Q: An arginine on a helix of the target, carboxymethylenebutenolidase from Alphaproteobacteria, forms a salt bridge with a designed nanobody. How should I read the effects of changing this binder?

Target: MGETITLRGADGFEFSAYHEQAFTPRKGGVIVLQEIFGIDRHIRADVERWAKAGYEAIAPSLYDRRERHFTAAHDPEGLAAGVAHARATPLEQALTDIAACRDFLAARGKVFVVGYCYGGSLTWLSAAKVEGIAAAASYYGSLVQANAALRPLCPTIIHLGHTDPGIPADEVEKAVHEHNPDVPVYIYEGAGHGFNNDSPERYNEEAADLARARTRELFENA

Starting nanobody: QVQLVESGGGLVQAGGSLRLSCAASRRISDDYAMAWFRQAPGKEREFVAKILWGKDITTYGDSVKGRFTISRDKGKNTVYLQMDSLKPEDTAVYYCAAGDIIFALGHPAEIEYWGQGTQVTVSS

A: Every structure and every shift in binding here is predicted rather than measured. Residues are numbered sequentially along each chain, not by an antibody scheme.

Q: The first step is p.Ala104Thr in the binder's CDR3 loop, where alanine rests against target Gly166 and Ile167. What happens?

A: It is predicted to be neutral, so the starting design stays. Threonine keeps both contacts, and binder Lys55 now also packs against target Ala146. There seems to be room for a slightly larger side chain.

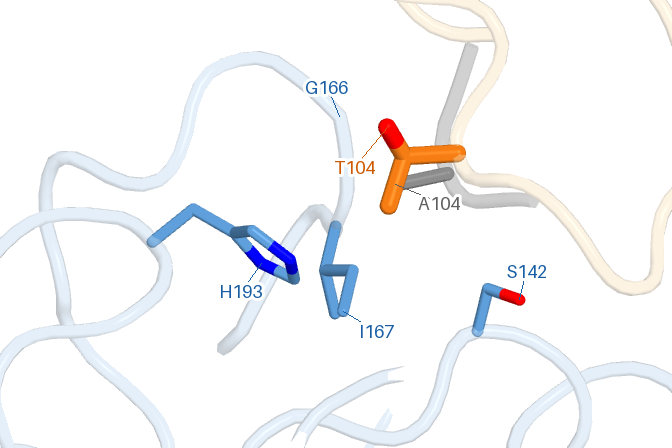
The p.Ala104Thr replacement, with the old side chain gray, the new one orange, and target Ser142, Gly166, Ile167 and His193 blue. These views use one predicted model apiece and draw its polar contacts as dashes; a bond that most other predictions lack is treated as absent in the text.

Q: Binder His107, also in CDR3, leans on target Leu79. What about p.His107Tyr?

A: It ranks about the same and is not kept. Tyrosine leaves Leu79 and only grazes target Pro165, His193 and Arg202, which suggests that the histidine contact contributes little.

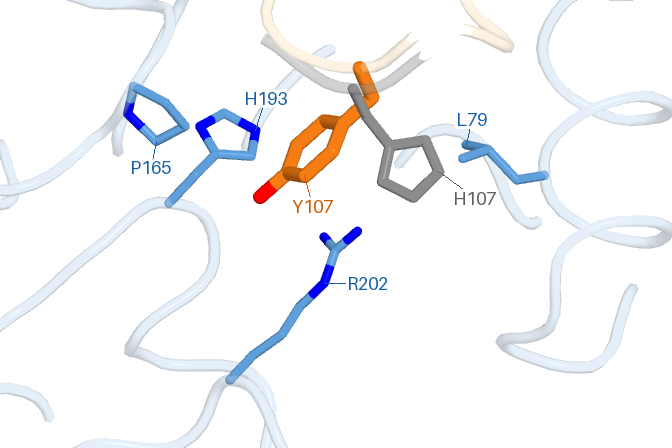
The p.His107Tyr replacement with target Leu79, Pro165, His193 and Arg202.

Q: In CDR3, Ile101 touches target Leu143 and hydrogen-bonds through its backbone to target Ser142. How does p.Ile101Trp fare?

A: It is inferior by the score, so isoleucine stays. Tryptophan retains those interactions and adds a hydrogen bond to the Ser142 backbone, while binder Ile57 gains target Ala146. The contacts do not explain the decline, though the bulky ring may fit awkwardly.

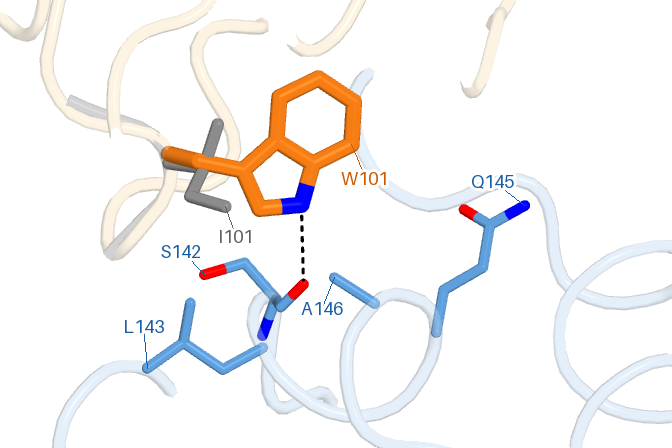
The p.Ile101Trp replacement with target Ser142, Leu143, Gln145 and Ala146.

Q: Thr59 in the binder's CDR2 sits against target Pro168. What does p.Thr59Met do?

A: The design ranks worse and is dropped. Methionine spreads along the target loop from Pro165 through Pro168, so wider contact need not mean a better fit. A small polar side chain may suit this position more.

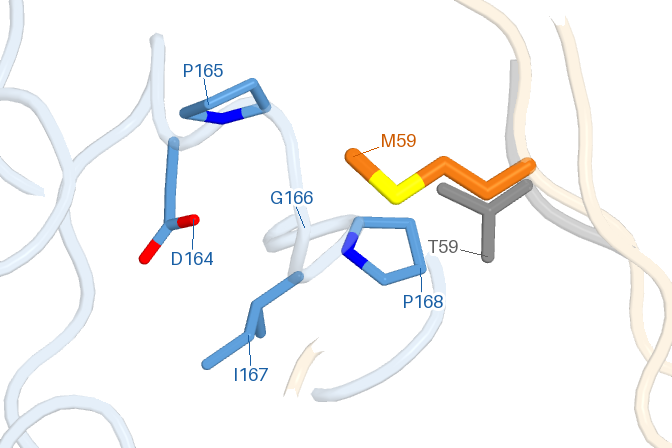
The p.Thr59Met replacement beside the target stretch from Asp164 to Pro168.

Q: Phe103 in CDR3 lies against target Ile36, Val83 and Ala86. What follows from p.Phe103Asn?

A: This is predicted to be deleterious, and phenylalanine remains. Asparagine merely brushes target Ile36, Leu79, Val83 and Ser142. Nearby contacts shift too, with binder Ile102 trading target Leu91 for Ala86. A small polar amide probably cannot cover this hydrophobic patch as the ring does.

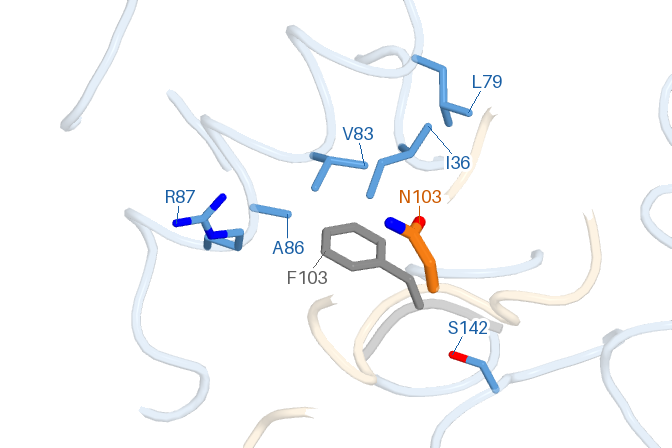
The p.Phe103Asn replacement with target Ile36, Leu79, Val83, Ala86, Arg87 and Ser142.

Q: Back at binder Thr59, next to target Pro168, how does p.Thr59Ile compare?

A: It ranks worse than the starting design and is discarded. Isoleucine still touches Pro168, so the contacts offer no explanation. Both methionine and isoleucine add bulk and remove the hydroxyl, and either change could be the cost.

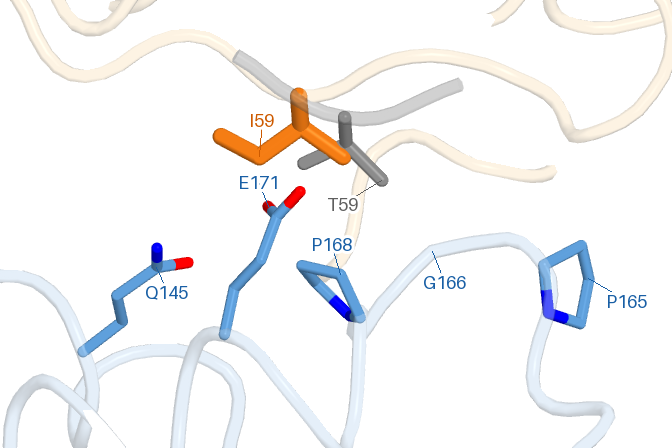
The p.Thr59Ile replacement with target Gln145, Pro165, Gly166, Pro168 and Glu171.

Q: Lys50 in CDR2 hydrogen-bonds to the backbone of target Gly166. What about p.Lys50Gln?

A: It is far inferior by the score, so lysine stays. The binder's placement becomes too uncertain to read contacts from. Glutamine is shorter and uncharged, and plausibly cannot anchor that loop as lysine does.

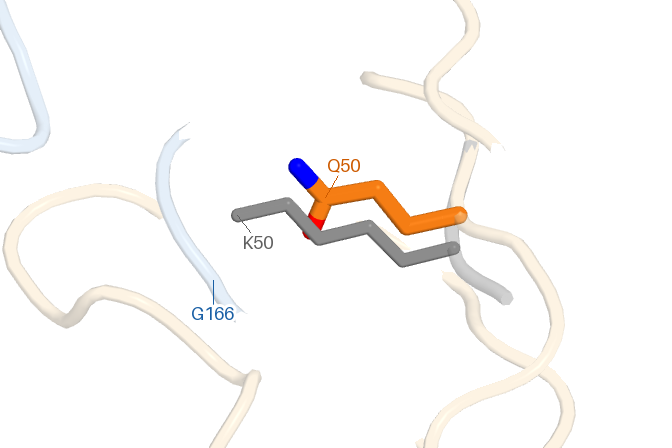
The p.Lys50Gln replacement with target Gly166.

Q: Ile111 in CDR3 has no consistent contact with the target. Does p.Ile111Leu matter?

A: It is predicted to be beneficial, and this becomes the best design so far. Leucine only skims target Arg87, too little to explain the gain. Its different branching might help CDR3 settle into shape.

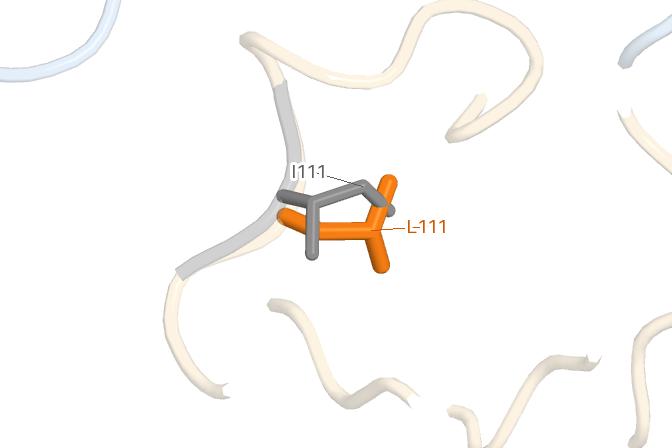
The p.Ile111Leu replacement, with no target residue near enough to draw.

Q: With Leu111 in place, binder Lys50 still bonds to the target's Gly166 backbone. What does p.Lys50Gln do on this background?

A: It ranks far worse than the best design so far and is rejected again. Glutamine makes only glancing contact with Gly166, without the hydrogen bond. That supports the inference that lysine's reach or charge matters here.

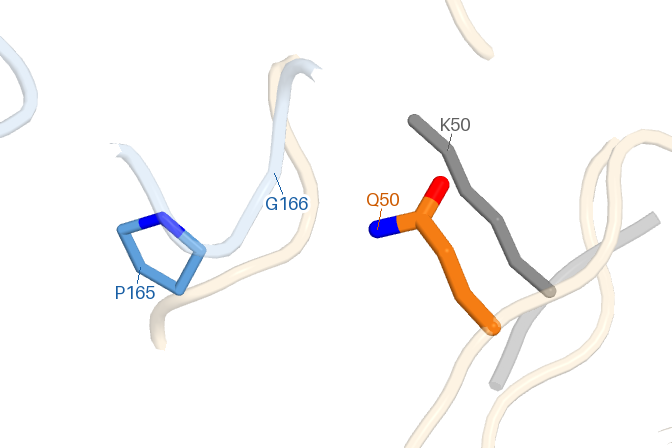
The p.Lys50Gln replacement with target Pro165 and Gly166.

Q: Ile57 in CDR2 rests on target Gln145. How does p.Ile57Tyr turn out?

A: It is superior by the score and is carried forward with Leu111. Tyrosine keeps Gln145 and also reaches target Ala175. The longer, flat side chain probably covers more of this helical surface.

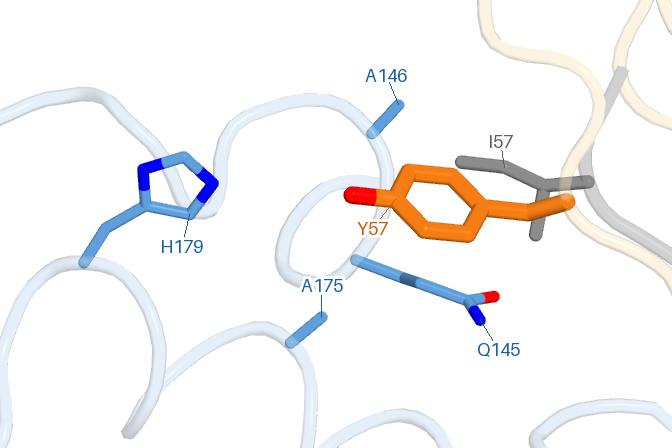
The p.Ile57Tyr replacement with target Gln145, Ala146, Ala175 and His179.

Q: The next step pairs p.Ile101Ala with p.Ala104Ser. Binder Ile101 meets target Ser142 and Leu143, while Ala104 meets target Gly166 and Ile167. What is the result?

A: The pair is predicted to be strongly deleterious, and neither is kept. Ala101 holds the backbone bond to Ser142 but loses Leu143, and Ser104 loses Ile167. Binder Tyr57 also leaves target Ala175, although binder Phe47 and Glu110 pick up target Pro165 and Leu79, respectively. Lost hydrophobic packing is a likely cause, but neither replacement can be blamed alone.

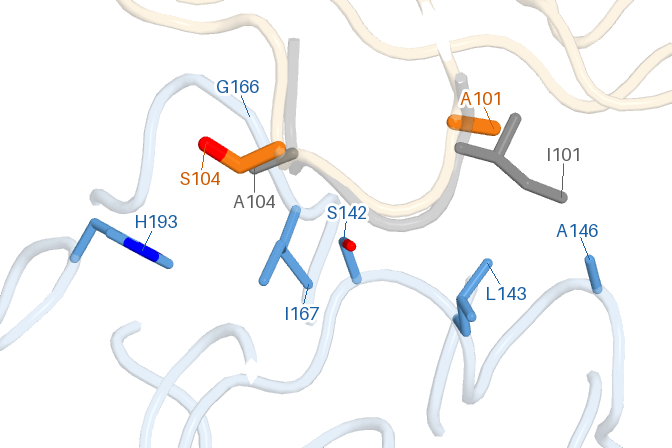
The p.Ile101Ala and p.Ala104Ser replacements with target Ser142, Leu143, Ala146, Gly166, Ile167 and His193.

Q: Asp100 in CDR3 makes no lasting contact with the target. What comes of p.Asp100Asn?

A: The design ranks better, so Asn100 joins the best design so far. Asparagine makes no lasting contact either, leaving the gain unexplained by the interface. Removing a negative charge might favor the loop's bound shape or its electrostatics.

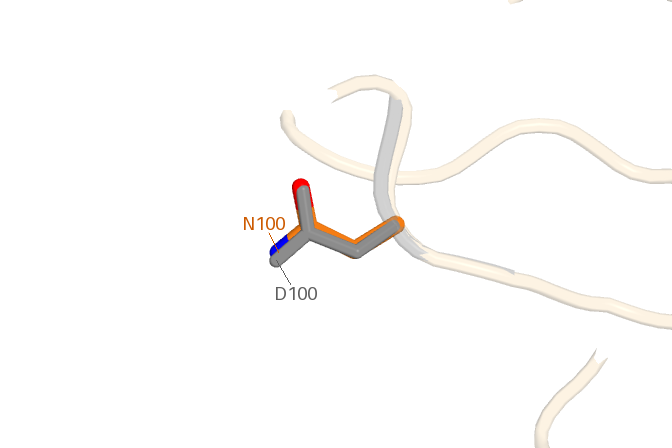
The p.Asp100Asn replacement, with no target residue close enough to show.

Q: Now p.Ala104Thr comes with p.Gly106Thr in CDR3. The alanine contacts target Gly166 and Ile167, and the glycine just brushes Gly166. How do they fare?

A: Together they are predicted to be beneficial, and both are kept. Thr104 sits against Ile167, while Thr106 lightly touches target Pro165 and Gly166. Binder Thr59 gains Gly166, and the backbone of binder Glu110 hydrogen-bonds to target Arg87. Replacing a flexible glycine may steady the loop. Thr104 alone is neutral on the starting design, but Thr106 is never tried alone, so the credit stays with the pair.

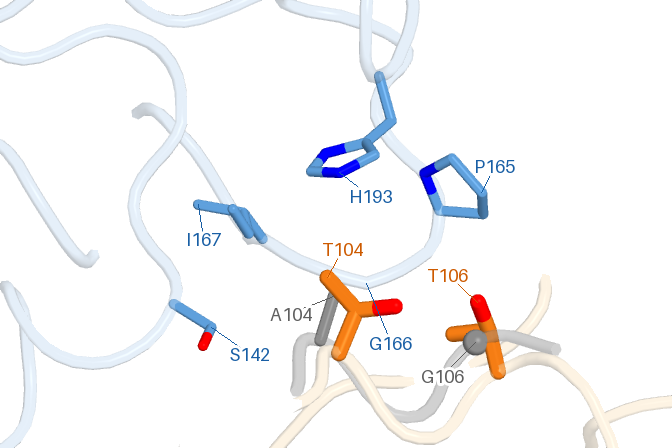
The p.Ala104Thr and p.Gly106Thr replacements with target Ser142, Pro165, Gly166, Ile167 and His193.

Q: Binder Phe103 now touches target Arg87 as well as Ile36, Val83 and Ala86. What about p.Phe103Gln?

A: That design is inferior by the score and is set aside. Glutamine keeps Ile36 and Val83 but loses Ala86 and Arg87. Binder Glu110 gives up its bond to Arg87 and lies against target Leu79 and Val83. As with asparagine, a polar amide seems a poor substitute for the aromatic ring.

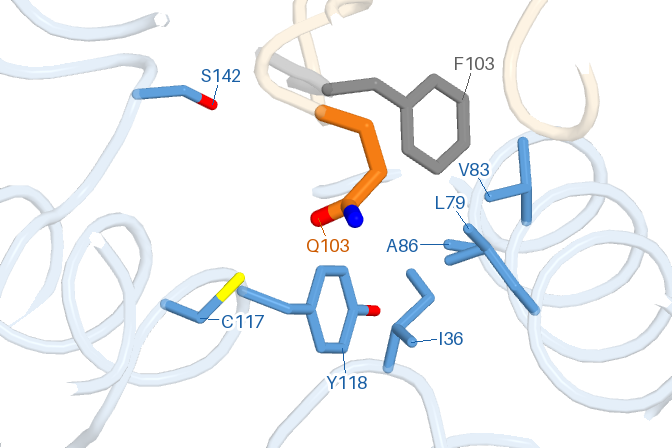
The p.Phe103Gln replacement with target residues including Ile36, Leu79, Val83, Ala86 and Tyr118.

Q: Binder Thr104 rests against target Ile167. What does p.Thr104Leu change?

A: The ranking is essentially unchanged, so threonine stays. Leucine contacts target Gly166, Ile167 and His193, and binder Ala109 gains target Ala80. The position appears to accept extra bulk without rewarding it.

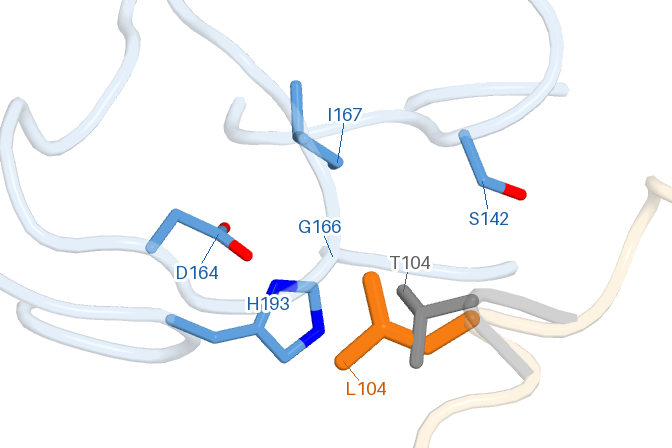
The p.Thr104Leu replacement with target Ser142, Asp164, Gly166, Ile167 and His193.

Q: Which design is best overall?

A: It is the one carrying p.Ile57Tyr, p.Asp100Asn, p.Ala104Thr, p.Gly106Thr and p.Ile111Leu. It ranks far better than the start, and its interface is predicted with confidence. Its Tyr57 touches target Gln145 but not Ala175, so that extra contact is an uncertain explanation for tyrosine's benefit.

Final nanobody: QVQLVESGGGLVQAGGSLRLSCAASRRISDDYAMAWFRQAPGKEREFVAKILWGKDYTTYGDSVKGRFTISRDKGKNTVYLQMDSLKPEDTAVYYCAAGNIIFTLTHPAELEYWGQGTQVTVSS

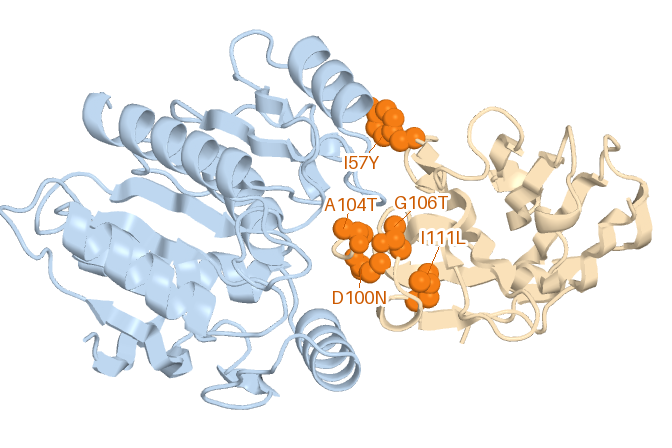
The whole final complex, with the target pale blue, the binder pale orange and side chains that differ from the start as orange spheres.

Q: What does this target want from a binder?

A: The predictions favor a hydrophobic center in CDR3. Binder Ile101 covers target Leu143, binder Ile102 meets target Leu91, Tyr118 and Leu143, and both bond through their backbones to target Ser142. The binder's aromatic Phe103 covers target Ile36, Val83, Ala86 and Arg87. That arginine also forms a salt bridge with binder Glu112 and a hydrogen bond with the backbone of binder Glu110.

In CDR2, they favor the long, charged Lys50 at the target's Gly166 backbone, the small, polar Thr59 beside target Pro168, and the aromatic Tyr57 on target Gln145. Binder position 104 accepts alanine, threonine or leucine against target Ile167. The binder's Asn100, Leu111 and, in combination with Thr104, Thr106 are favored despite little or no direct contact.

On the binder, the predictions argue against glutamine at 50, larger hydrophobic residues at 59, tryptophan at 101, polar amides at 103, and alanine at 101 combined with serine at 104.